Student: The target is a Cupin 2 conserved barrel domain-containing protein from leotiomyceta.

Target sequence: MTLGLFHSSRTSATPYVYSVKRMVNPDRNDNILRTHSSMSSTKTTSRAEDEKTVREWGFNHVFTWTDGPLVHYPPHSHSGLTTHLIRQGSLTITYPRDSNPTKEKFGAGARIDVPASKVHEVWMGNEGCEYVIGE

Starting nanobody: EVQLVESGGGLVQPGGSLRLSCAASGSIYDIIKQAWYRQAPGKGRELVAGINSGGTKSYADSVKGRFTISRDNAKNTLYLQMNSLRPEDTAVYYCAFLLVLRADEPAREYWGQGTLVTVSS

Here is the predicted structure of the unmutated complex.
Amino acid sequence: MTLGLFHSSRTSATPYVYSVKRMVNPDRNDNILRTHSSMSSTKTTSRAEDEKTVREWGFNHVFTWTDGPLVHYPPHSHSGLTTHLIRQGSLTITYPRDSNPTKEKFGAGARIDVPASKVHEVWMGNEGCEYVIGE
Amino acid sequence: EVQLVESGGGLVQPGGSLRLSCAASGSIYDIIKQAWYRQAPGKGRELVAGINSGGTKSYADSVKGRFTISRDNAKNTLYLQMNSLRPEDTAVYYCAFLLVLRADEPAREYWGQGTLVTVSS
């Protein structure tokens, strides 16, 4: 997830993934029971609202990027912490230098943080991916 | 060992055009992504346009329809055609490449020194 702003780094963030919950109830069944995993919410926020959200998370350089279907980013890293808020489409990420790496796919509403210097590899889904980058 | 060198900046009147170039020198295994950024006086650096290895292009809203990113892979050179220039486009323009020097190494980012574009009547 890369070619945003390559400036001074932020350090010491733990590698984890969050979801950004949306206010929509199209499928009423059991979504509340699935605590942190309700990622199927319909997103109604504009690009400007999402960029504001990422700035409020504390990132100084925020912009939206769109990659086409199946775009592949081979293993790479950044000097600082980066965040990615998915707006549309999907991506799959792996951390090949972990002792037991896995591939995880994320769709709209997901927040994906990559710590400074952590090597990661990414594939965009069949429909491409639009996401807000924070650095 | 890799250096990026921008050229093509200068003074132009509103409504005019400029073409920026960014040539990468050195031995390069693969280029993953290329982009133009700009930094206006008193502002932060912002993405202007980018292109990935598959040719997908992205533009900041403020430049869509006026600027075109392109490249010549044989020359490892990135271009920015800037049309219908406005005073608010005045900035130092930087190129950046995410590239792999050797096949078994992770990609890394490299930046040029910047080229000044001034749009003034």

Tutor: All structures and changes in binding discussed here are computed predictions, not laboratory measurements.

Student: The first round is S58N in the binder's CDR2, numbering sequentially along each chain. What happens?

Tutor: Predicted affinity rises sharply, and this becomes the baseline. Serine rests against target W65. Asparagine keeps that contact, packs against target T66 and hydrogen bonds to its backbone, probably helped by its longer reach. Binder L47 and T56 also gain hydrogen bonds to target H61 and G68, respectively.

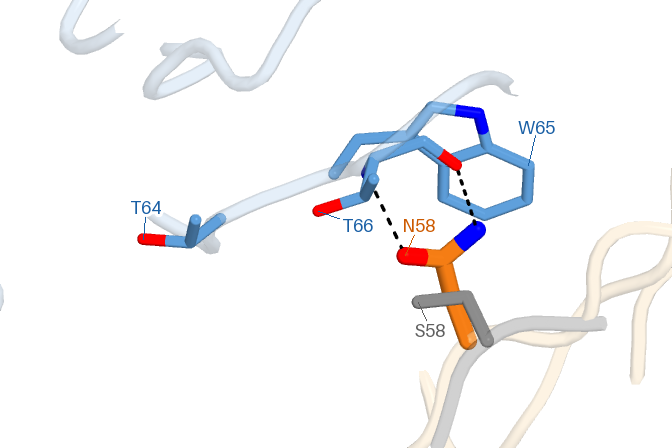
S58N beside target T64, W65 and T66, with the old side chain gray, the new one orange and target residues blue. Each close-up shows one of several predicted models, with close polar atoms joined by dashes; the text goes by what most predictions agree on, which may be fewer bonds.

Student: What about G54A+T56N, also in CDR2?

Tutor: The pair ranks better and is carried forward. Binder A54 grazes target V71, where glycine had no steady contact. N56 keeps threonine's bond to the target G68 backbone and adds packing on D67. In CDR3, binder P106 gains contact with target V119, and A107 a backbone bond with target S77. Neither substitution can be credited alone.

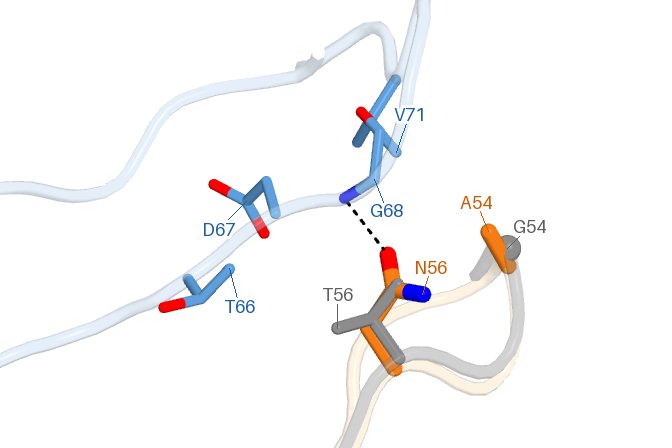
G54A+T56N near target D67, G68 and V71.

Student: How does K33N+G50I+I51D+N58Y fare?

Tutor: It ranks far worse, so the baseline stays. All four original residues touch target W65, though G50 and I51 only lightly, and N58 supplies the bond to target T66. The variant cannot be placed reliably, so a spoiled fit around the tryptophan is only an inference.

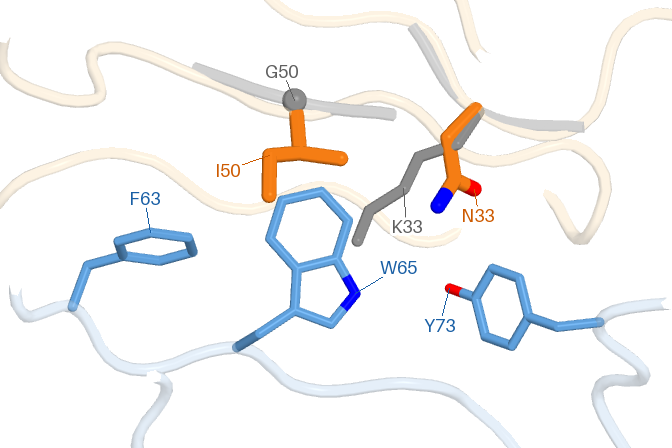
K33N+G50I laid onto the earlier design's pose, with target F63, W65 and Y73.

Student: And I51V+N58S+A107L+E109Y?

Tutor: The calculation strongly disfavors it and finds no dependable binding arrangement. In the baseline, binder A107 lies against target H76 and pairs its backbone with P75 and S77. Leucine may crowd that close approach, while serine at binder position 58 may fall short of target T66.

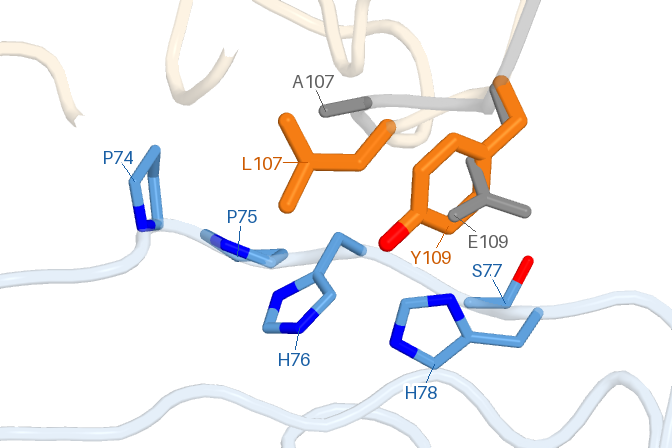
A107L+E109Y superimposed on the earlier design's pose, along target P74 to H78.

Student: What comes of D30S+Q34M+R108L+E109D?

Tutor: Predicted affinity rises, and all four join the baseline. Binder E109 only brushed target H78, whereas the shorter aspartate hydrogen bonds to it. L108 gives up arginine's hydrogen bond to target S77, and CDR1 positions 30 and 34 have no steady contact before or after. The bond to histidine is a plausible contributor, but this round does not isolate it.

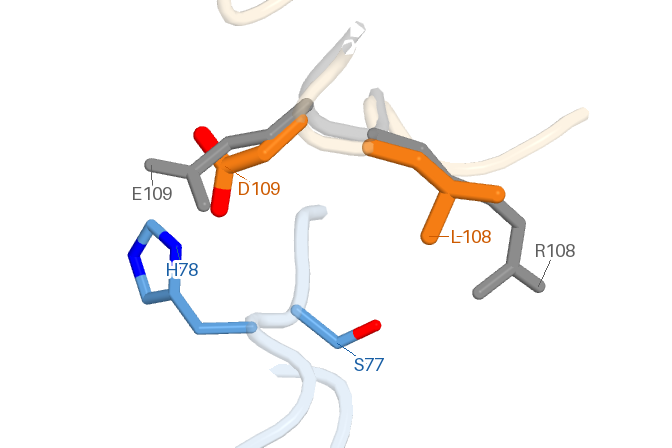
R108L+E109D beside target S77 and H78.

Student: What does N58D+P106E do?

Tutor: It ranks far below the baseline, with no trustworthy pose. Binder P106 had nestled against target P75, R97 and V119. Glutamate might seem suited to the arginine, but it sacrifices a rigid, nonpolar ring. Aspartate at binder position 58 also lacks asparagine's side-chain hydrogen bond donor. Either loss could matter.

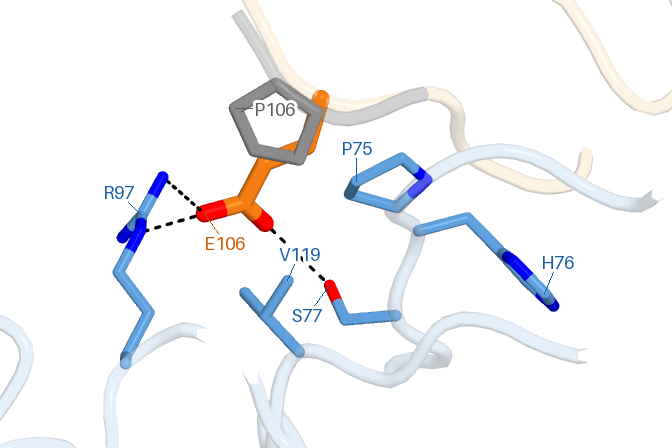
P106E among target P75, R97 and V119.

Student: How about N56T+N58S+A107G+D109E?

Tutor: Predicted affinity falls steeply. Binder positions 56 and 58 lose their bonds to the target backbone at G68 and T66. G107 retains the backbone pairing but, lacking a methyl group, no longer packs on target H76. E109 still bonds to target H78, yet sits near the like-charged target E135. The cost may be shared.

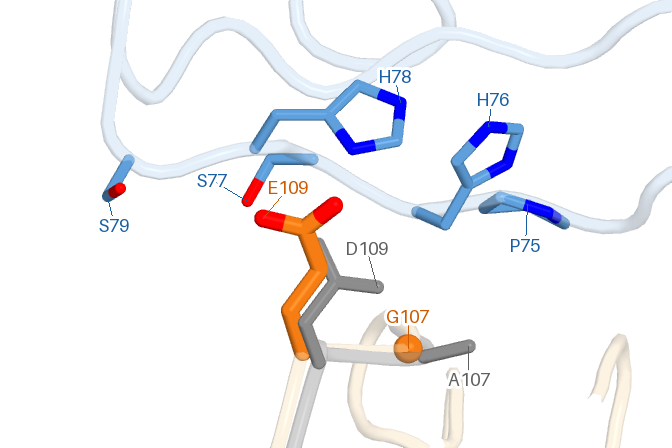
A107G+D109E along target P75 to S79.

Student: And N56D+N58S+A103P+D109Q?

Tutor: This ranks worse. The pose shifts, and binder D56 and S58 both manage to keep the bonds to the target backbone. However, D56 brings a negative charge beside target D67, Q109 loses the bond to target H78, and binder A107 lets go of target S77. Position 103 has no steady contact either way. Repulsion and lost bonds could explain the drop.

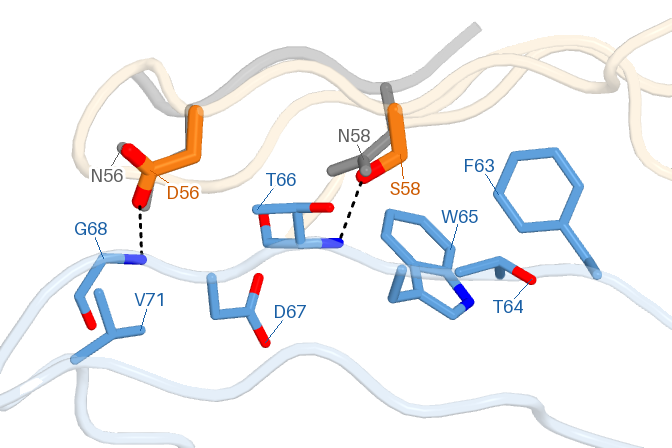
N56D+N58S near target W65, T66, D67 and G68.

Student: What happens with A107Q alone?

Tutor: It is heavily disfavored by the calculation. Alanine's packing on target H76 and its backbone bonds to P75 and S77 all vanish, leaving glutamine without a steady partner. The larger side chain probably keeps the two backbones from meeting. Even bonds between main chains can depend on side-chain size.

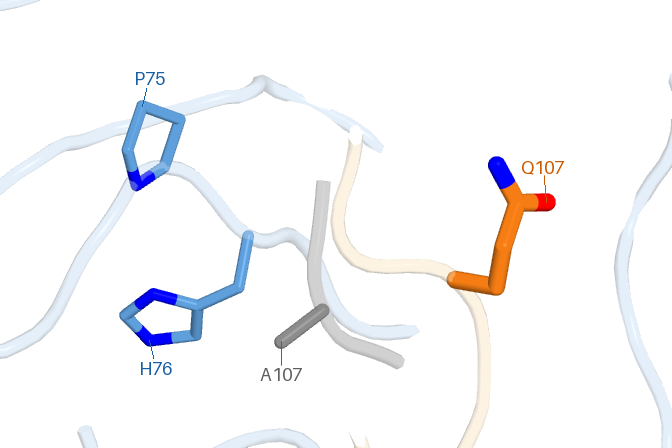
A107Q beside target P75 and H76.

Student: And I32R, in CDR1?

Tutor: Predicted affinity falls a long way. Isoleucine packs against the rings of target Y73 and P74, a natural setting for a branched hydrophobic residue. Long, charged arginine presumably suits that patch poorly, though its placement is too uncertain to show how.

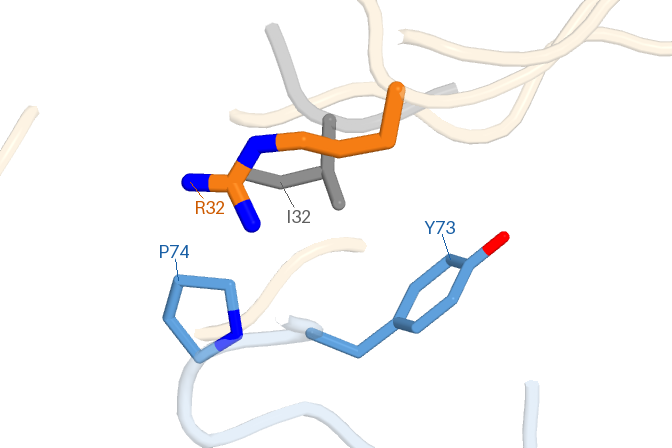
I32R next to target Y73 and P74.

Student: What does L108I change?

Tutor: The ranking is essentially unchanged, and the baseline keeps leucine. Both isomers merely skim target S77, so moving the branch point seems to matter little.

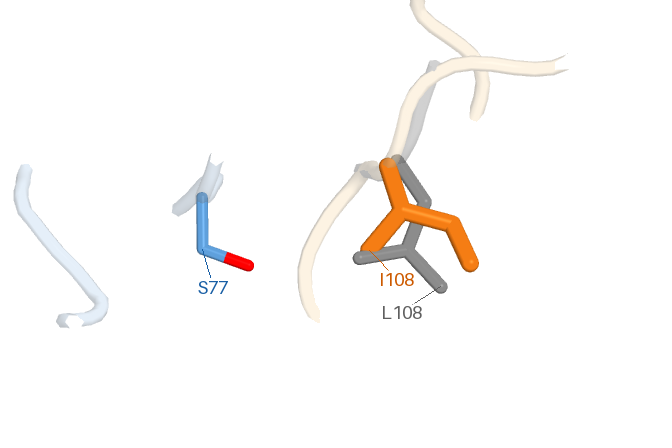
L108I beside target S77.

Student: How does G50R+A107M compare?

Tutor: It ranks much worse, and no reliable complex emerges. Binder G50 lies at the edge of target W65, and A107 close against target H76. Both become far bulkier. Methionine may obstruct the backbone pairing as glutamine seemed to, but arginine's share cannot be separated.

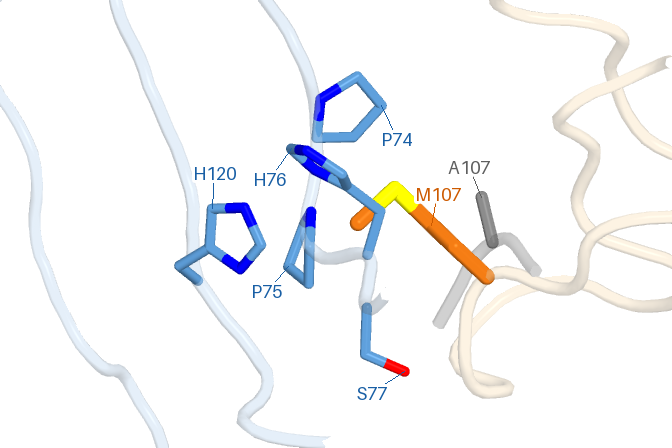
A107M laid onto the earlier design's pose, with target P75, H76, S77 and H120.

Student: What about G50Y+L108Y?

Tutor: The calculation strongly disfavors the pair and leaves the pose unresolved. The original residues only brush target W65 and S77, respectively, but light contact need not mean room for an aromatic ring. Every variant enlarging binder G50 so far fares badly, which suggests crowding, although each carries other substitutions.

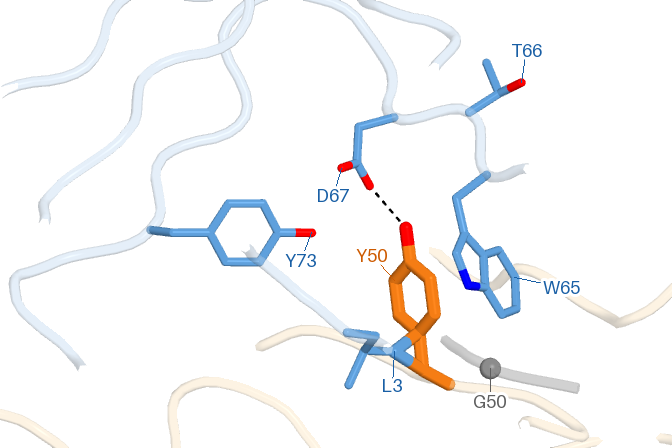
G50Y near target L3, W65, D67 and Y73.

Student: And N58S by itself?

Tutor: Predicted affinity falls sharply. Serine still touches target W65, but the bond to the T66 backbone disappears, as does that between binder L47 and target H61. This mirrors the first round and suggests that asparagine helps seat the neighboring framework along the target strand.

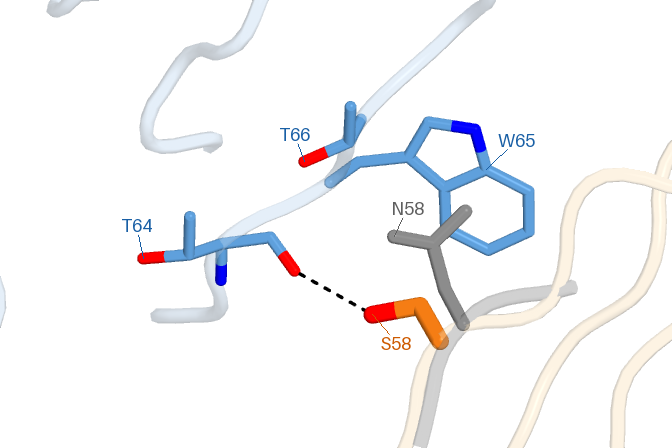
N58S against target T64, W65 and T66.

Student: How does K57T+N58S+V100I+D109Q do?

Tutor: It ranks far worse and has no convincing pose. Binder K57 and V100 had no steady contacts, whereas N58 and D109 bonded to target T66 and H78. N58S is costly enough alone to be the likely cause, though the others may contribute.

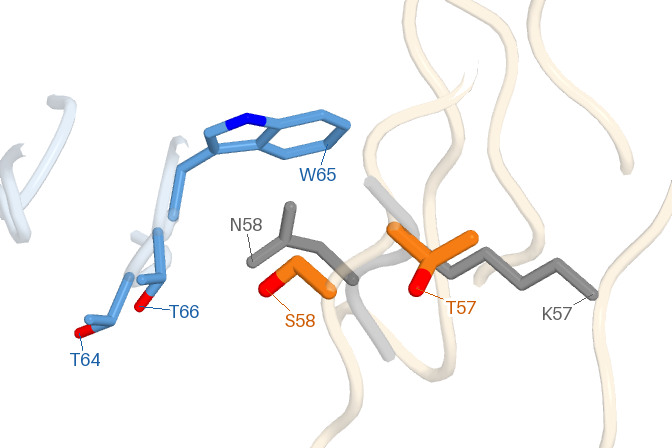
K57T+N58S near target T64, W65 and T66.

Student: What follows from G50R+N52P+N56D+N58A?

Tutor: A large fall in predicted affinity, with the binder's position left uncertain. The replaced asparagines at 52, 56 and 58 had hydrogen bonded to target D67, G68 and T66, respectively. Proline and alanine side chains cannot make such bonds, aspartate may repel target D67, and arginine may crowd target W65.

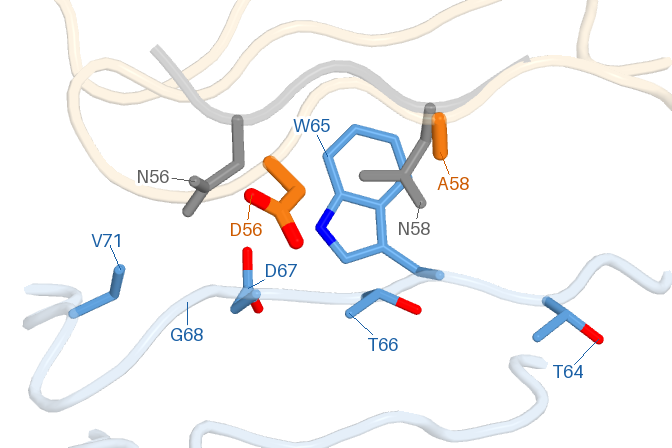
N56D+N58A superimposed on the earlier design's pose, with target W65, T66, D67 and G68.

Student: Which design ranks best overall?

Tutor: The baseline from round five, carrying D30S+Q34M+G54A+T56N+S58N+R108L+E109D. It ranks far better than the start, and its interface is confidently predicted.

Final sequence: EVQLVESGGGLVQPGGSLRLSCAASGSIYSIIKMAWYRQAPGKGRELVAGINSAGNKNYADSVKGRFTISRDNAKNTLYLQMNSLRPEDTAVYYCAFLLVLRADEPALDYWGQGTLVTVSS

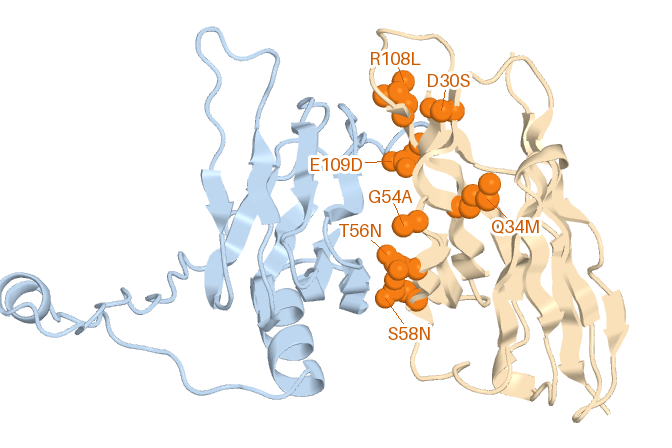
The whole final complex, with the target pale blue, the binder pale orange and side chains that differ from the start as orange spheres.

Student: So what does this target want from a binder?

Tutor: The predictions favor a close fit to two stretches of target backbone. Along target H61 to G68, the clearest preference is for asparagine at binder position 58, packing on W65 and bonding to T66. Binder N52 and N56 add neutral polar contacts at target D67 and G68, while binder K33 and L47 lie against the tryptophan.

Along target Y73 to H78, they favor hydrophobic isoleucine at binder position 32 and small alanine at 107, which allows backbone pairing while touching target H76. Binder L98 and P106 add nonpolar packing, and D109 bonds to target H78, though none of these is varied alone. Position 108 accepts leucine or isoleucine.

The calculation disfavors serine at binder position 58, glutamine at 107 and arginine at 32, each by itself. On the weaker evidence of combined substitutions, it also argues against bulk at 50, negative charge at 56 beside target D67, and trading the proline at 106 for glutamate.